# Reading a minibinder's interface with CheW

The surface that this binder covers combines exposed loops, a patch of hydrophobic side chains on beta strands, and backbone groups available for hydrogen bonding. It belongs to the chemotaxis protein CheW from Bacteroidota, and the binder is a helical miniprotein of 71 residues.

Target sequence: MSSQQEALSSSLEELKKEASSPQKEGKQNSGERSQLIVFKLAGEEYALPIDQVKEVVLTPRLAHVPHTPPYILGAANIRGSVIAIMDLEHKFQLSDRIVDVKVQEHYSLVIENEKFKVGVLVKEVPNTLSIEAEDIDDSKEVLQFSSLKEECVRGIAKVGDRMIILLDIIAMLEIDDASNAGI

Starting binder: SNESKKYYLYKAASQKIGHFLIHEPSEETEKAGEELLDYVLEVEENGLEDMDEEKIEKLAQKLDDALEKEQ

The two are predicted to dock like this:
Amino acid sequence: MSSQQEALSSSLEELKKEASSPQKEGKQNSGERSQLIVFKLAGEEYALPIDQVKEVVLTPRLAHVPHTPPYILGAANIRGSVIAIMDLEHKFQLSDRIVDVKVQEHYSLVIENEKFKVGVLVKEVPNTLSIEAEDIDDSKEVLQFSSLKEECVRGIAKVGDRMIILLDIIAMLEIDDASNAGI
Amino acid sequence: SNESKKYYLYKAASQKIGHFLIHEPSEETEKAGEELLDYVLEVEENGLEDMDEEKIEKLAQKLDDALEKEQ
């Protein structure tokens, strides 16, 4: 286990403890604030709510599973759980690449709730960001203007010169699940 | 055995694994899913002609049964 992975895991766990506690969340914000994990897909900045991310790991070796959607890179064993690793650049049609052969030099964001547990491939070390909720534009106009399907976009955060697209991976997975039910 | 039947069984099992891999399963479902996954990966390595039709059907049914209990 690399020292970089240990540092990422420790930092994320501290922030998750703060985000998941109403008392700790109140202590962290002087107003309504959102805690985000920020990463890049095809050179553009995207983010997830930190409470959707269980951990960040170096992507382990993948086993390819045939006849799965092409954005499923394969199966990985993370802490004893076998989960899919997804290539969002492919899923959102941000890249024409079919296979990313260097996944072991990349990171996976482990997304988990009661229903889903998946990894999302990110090519660089993600960063955390605390932002005022009022700086997130979740209007219908913004959601309809995104190049992504509106079901996957929670809003757009503008931080200085940065425009960060907030994703709703859980909503995305719910839609995919409904479309693929029954084989 | 028919090559078309083996192909359909293998494809169906693989797609079921894809669905399993994105969900947070119960312990029973996790065990059944991992057993099916292990066999699908074995078939991928060794070739479809060596696949045991009864084994993959049993493993796929075990996963189906576990998933039904969760619903």

Every structure here is a model, and every gain, loss or lack of change is estimated by computation rather than measured.

At the start, the binder's first helix runs along the target loop containing Val65, Pro66 and His67 and ends at the strands. The binder loop that follows meets target residues 114 to 117, while the second helix reaches target Val82 and Ala63. Each mutant is made from the best design so far and compared with it.

## L21I

What happens if binder Leu21, late in the first helix, becomes its isomer isoleucine? The result is a large predicted loss, and leucine stays.

Leu21 nestles among target Ala75, Val82, Ile83 and Ala84, and its backbone hydrogen bonds to that of Ala84. With isoleucine, the complex cannot be modelled reliably, so there are no new contacts to read. Isoleucine is just as hydrophobic but branches closer to the backbone, which suggests that this site is particular about shape.

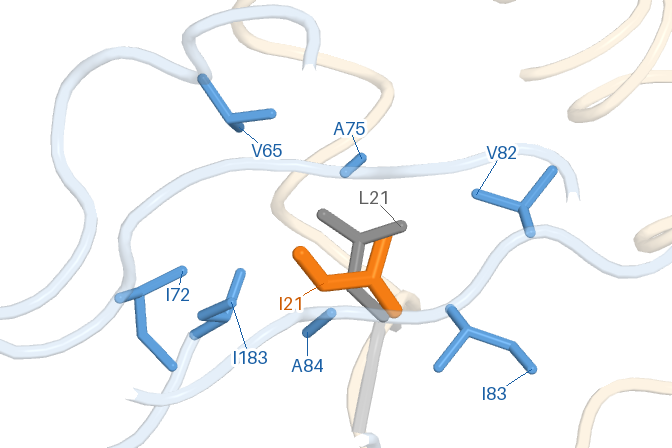
L21I beside target Ala75, Val82, Ile83 and Ala84, with the old side chain in gray, the new one in orange and target residues in blue. Throughout, dashed lines are the polar contacts of just the one model drawn; the text goes by what most predictions agree on, which may be fewer bonds.

## K11A

How does the binder respond when Lys11, in the first helix, is trimmed to alanine? Predicted affinity decreases, and the replacement is dropped.

Both residues touch target His67, so the contact survives. Lysine, however, has a long hydrocarbon stem that can lie along a ring, and a lone methyl group probably covers less of it.

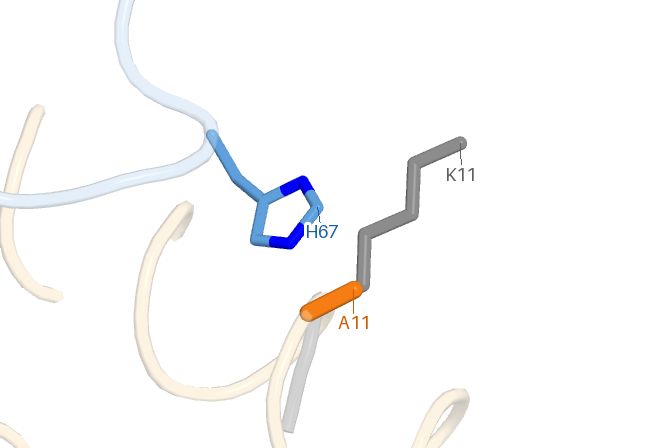
K11A shown with target His67.

## Q15Y

What about tyrosine in place of binder Gln15, one helical turn further along? This mutant is expected to be a much weaker binder and is set aside.

Gln15 also rests against target His67. Although aromatic rings can stack with histidine, the tyrosine mutant has no dependable modelled placement on the target. Perhaps the rigid ring cannot fit where a flexible amide does.

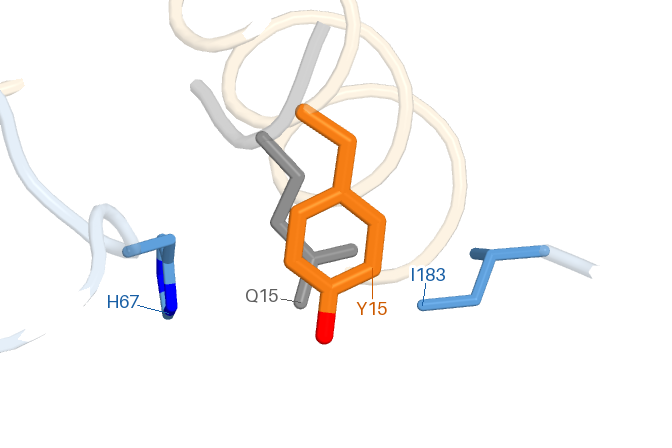
Q15Y shown with target His67 and Ile183.

## E34K

Suppose we reverse the charge of Glu34, in the binder's second helix: what follows? Predicted affinity decreases sharply, so glutamate remains.

Glu34 lies against target Val82, whereas the lysine mutant gives no trustworthy arrangement of the complex. Either residue could offer methylene groups to a valine, so that contact alone does not explain the difference.

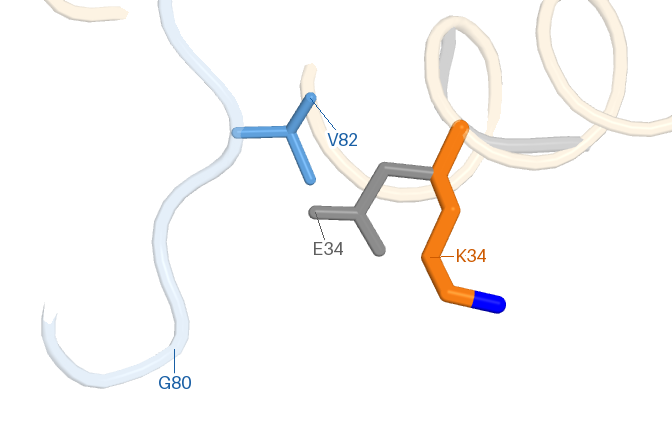
E34K, overlaid on the earlier design's pose, with target Gly80 and Val82.

## I22L

Does exchanging binder Ile22 for leucine, at the end of the first helix, matter? Predicted affinity is essentially unchanged, and isoleucine is retained.

Each residue contacts target Val118 and makes a backbone hydrogen bond with target Lys117. That bond needs no particular side chain, and the hydrophobic contact apparently accepts either shape. Compare position 21, where swapping the same two isomers carries a heavy predicted cost.

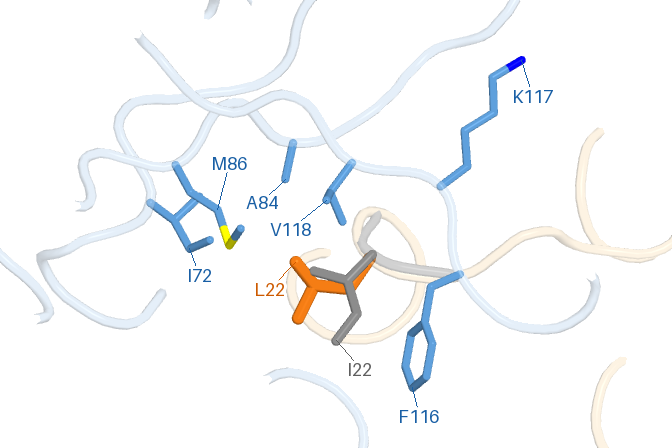
I22L with nearby target residues including Phe116, Lys117 and Val118.

## E30A

What comes of replacing binder Glu30, in the second helix, with alanine? It brings a predicted gain, and this mutant becomes the best design so far.

Glutamate only grazes target Gly80 and Ser81, and alanine has no lasting contact with the target, so no new interaction explains the result. Alanine's preference for helices, or the removal of a charge from the rim, might contribute.

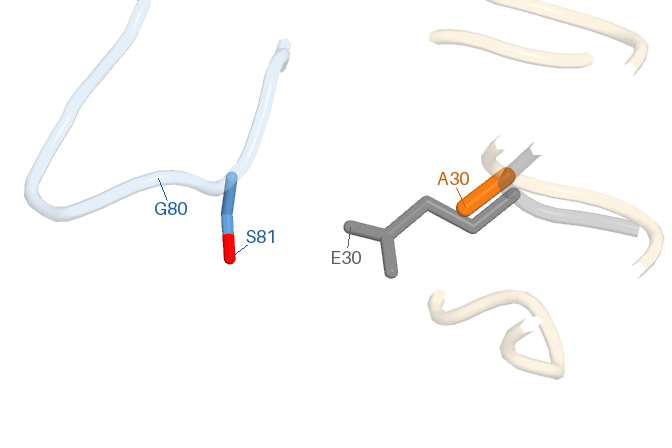
E30A shown with target Gly80 and Ser81.

## K11E

How does glutamate fare in place of binder Lys11? The prediction is neutral, and the design keeps its lysine.

Glutamate leans on target His67 as lysine does. With opposite charges performing alike and alanine falling short, we can infer that side-chain length matters more here than the sign of the charge.

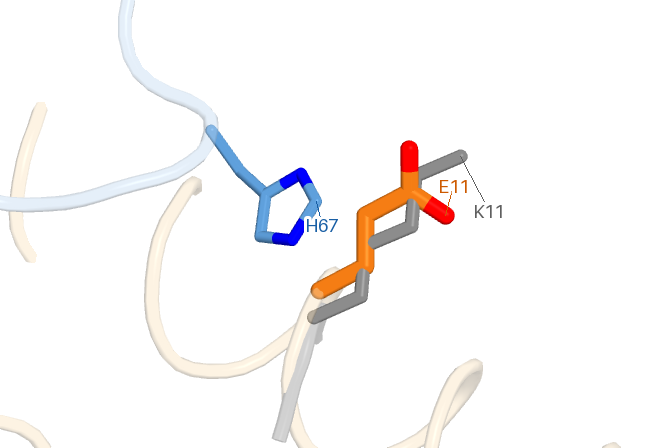
K11E shown with target His67.

## G18L

What if Gly18, within the binder's first helix, becomes leucine? Predicted affinity increases, and G18L is carried forward alongside E30A.

Glycine scarcely reaches target Thr68, while leucine settles against Thr68, Pro69 and Ile72. It seems to fill vacant space with suitably nonpolar atoms, and it is also a better helix former than glycine. Elsewhere, binder Glu24 loses its contact with target Lys117, without cancelling the benefit.

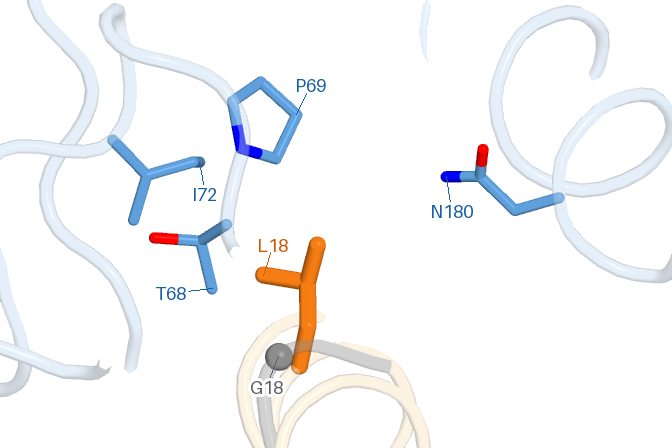
G18L with target Thr68, Pro69 and Ile72.

## E44D

Does it make a difference to shorten binder Glu44, in the second helix, to aspartate? There is no appreciable predicted change, so Glu44 stays.

Glutamate sits against target Pro66, which the shorter aspartate only brushes. Meanwhile, a hydrogen bond appears between binder His19 and target Asp177. The two changes may offset each other, or both may be minor.

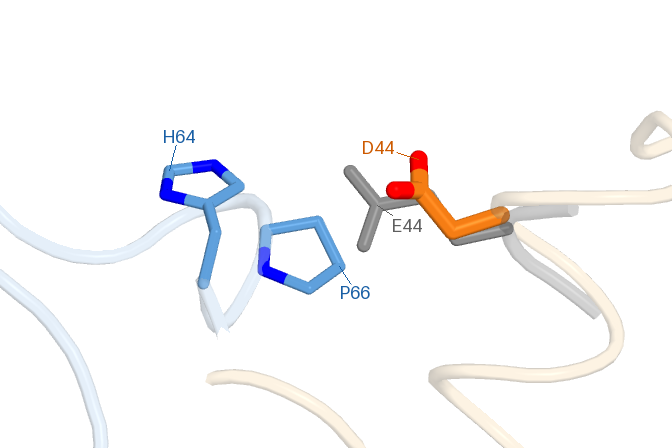
E44D shown with target His64 and Pro66.

## E34Q

What happens when binder Glu34 becomes glutamine, similar in size but uncharged? The predicted loss is large, and the replacement is discarded.

The contact with target Val82 dwindles to a glancing one. Both glutamine and lysine remove the negative charge and both fare badly, which points to a role for the carboxylate. No charged target partner appears among its contacts, though, so the mechanism remains uncertain.

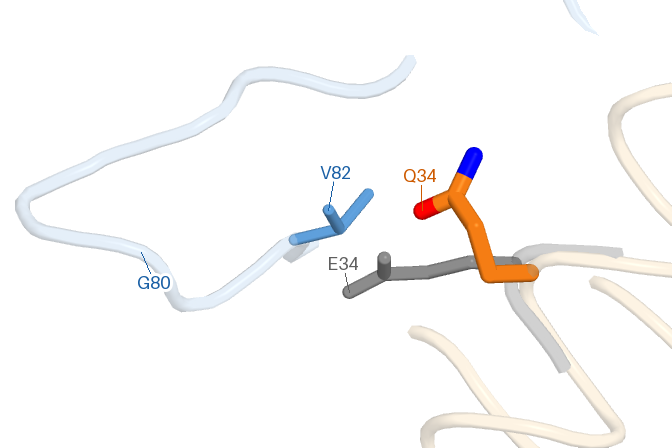
E34Q shown with target Gly80 and Val82.

## L21R

What should we expect from arginine in place of binder Leu21? The mutant is predicted to bind far more weakly, and leucine is kept.

Leucine's contacts with target Ala75 and Val82 to Ala84 give way to a complex that cannot be placed with any assurance. A long, charged side chain is plausibly a poor match for this nonpolar site. Together with isoleucine, it suggests that both shape and hydrophobicity count.

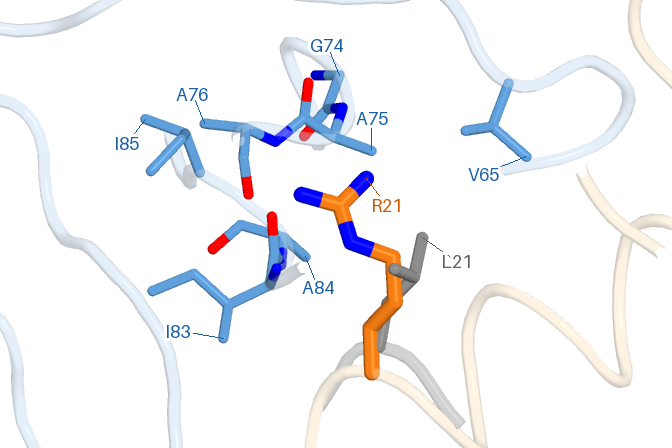
L21R, overlaid on the earlier design's pose, with target residues including Val65, Ala75, Ile83 and Ala84.

## E44Y

How does the design do with tyrosine replacing binder Glu44? It is expected to be a weaker binder and is not pursued.

Tyrosine keeps the contact with target Pro66 and adds one with His64, but binder Ser14 loses touch with Pro66. The ring may disturb how the two helices share this loop, a problem that the small aspartate would avoid.

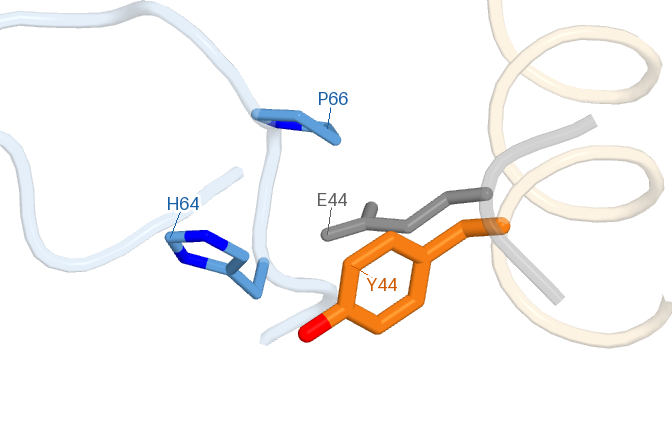
E44Y shown with target His64 and Pro66.

## E24V

What is the effect of turning Glu24, in the binder's loop, into valine? We see a predicted gain, and E24V joins G18L and E30A in the best design so far.

Glutamate holds its negative charge close to that of target Glu112. Valine removes this pairing, preserves the backbone hydrogen bond with target Lys115, and fits against Lys115 and Phe116. Relief of repulsion and added nonpolar contact probably both help, although this mutant cannot separate them.

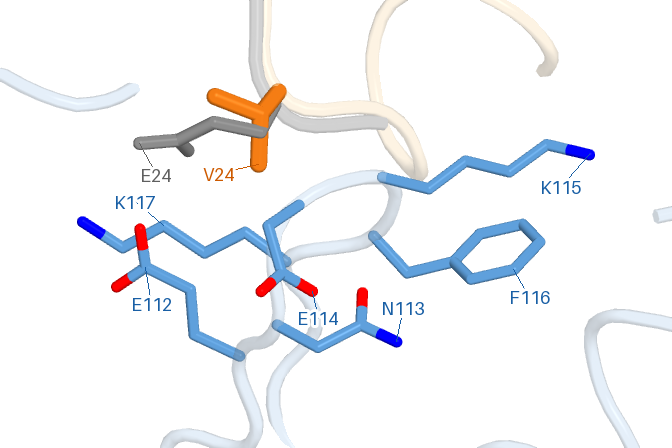
E24V with target Glu112 and the stretch through Lys115, Phe116 and Lys117.

## A30E

What if binder Ala30 now returns to glutamate? Predicted affinity holds about level, and alanine stays in place.

Alanine has no persistent target contact, and glutamate merely skims target Gly80, while binder Val24 picks up a contact with target Glu112. The earlier advantage of alanine is not evident once Leu18 and Val24 are present, so it may depend on the surrounding design.

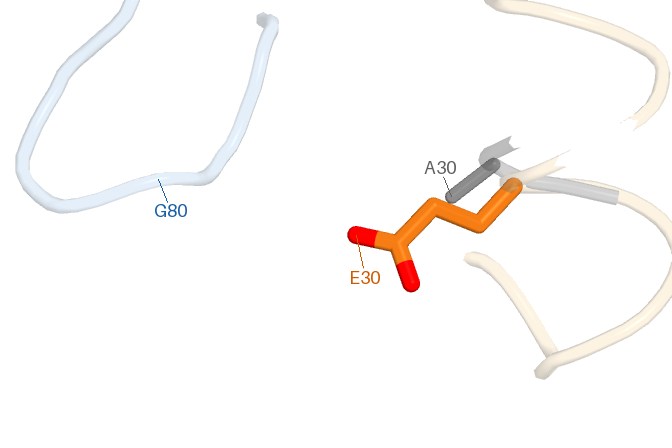
A30E shown with target Gly80.

## S14R

What results when binder Ser14, in the first helix, becomes arginine? Predicted affinity decreases steeply, and serine remains.

Arginine still contacts target Pro66 and His67, but its neighbours suffer: binder Tyr7 loses His67, and binder Tyr10 loses both Pro66 and His67. A new contact between binder Val24 and target Lys117 does not compensate. The bulky side chain probably props this part of the helix away from the target loop.

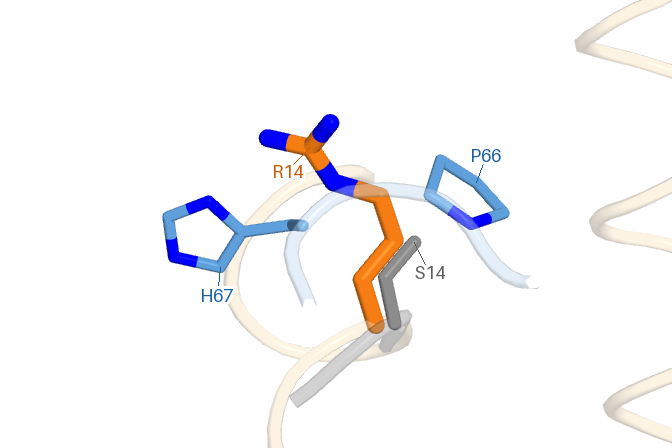
S14R shown with target Pro66 and His67.

## What CheW asks of a binder

The best design overall is G18L/E24V/E30A. It has a confidently modelled interface and is expected to be a much stronger binder than the starting design.

Final binder: SNESKKYYLYKAASQKILHFLIHVPSEETAKAGEELLDYVLEVEENGLEDMDEEKIEKLAQKLDDALEKEQ

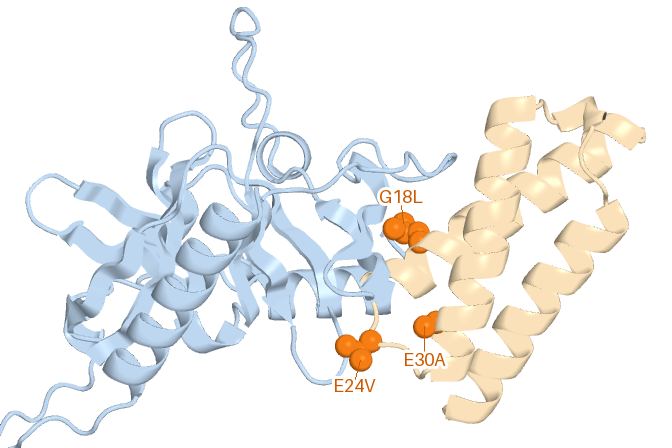
The whole final complex, with the target in pale blue, the binder in pale orange and the side chains that differ from the start as orange spheres.

The predictions favor a hydrophobic core at the interface: binder Leu21 on the target strands, Leu18 against target Thr68, Pro69 and Ile72, and isoleucine or leucine at binder position 22. Backbone hydrogen bonds from binder positions 21, 22 and 24 accompany these contacts, as does a hydrogen bond from binder His23 to target Asp177. Near target Glu112, nonpolar valine is preferred to glutamate at binder position 24.

Around target Pro66 and His67, the models favor a long side chain of either charge at binder position 11, and a small serine at 14 that lets binder Tyr7 and Tyr10 reach the loop. On the binder's second helix, they prefer glutamate at 34, accept either acidic residue at 44, and give only qualified support to alanine at 30.

The binder replacements they warn against are isoleucine or arginine at 21, lysine or glutamine at 34, alanine at 11, and added bulk in the form of arginine at 14 or tyrosine at 15 or 44.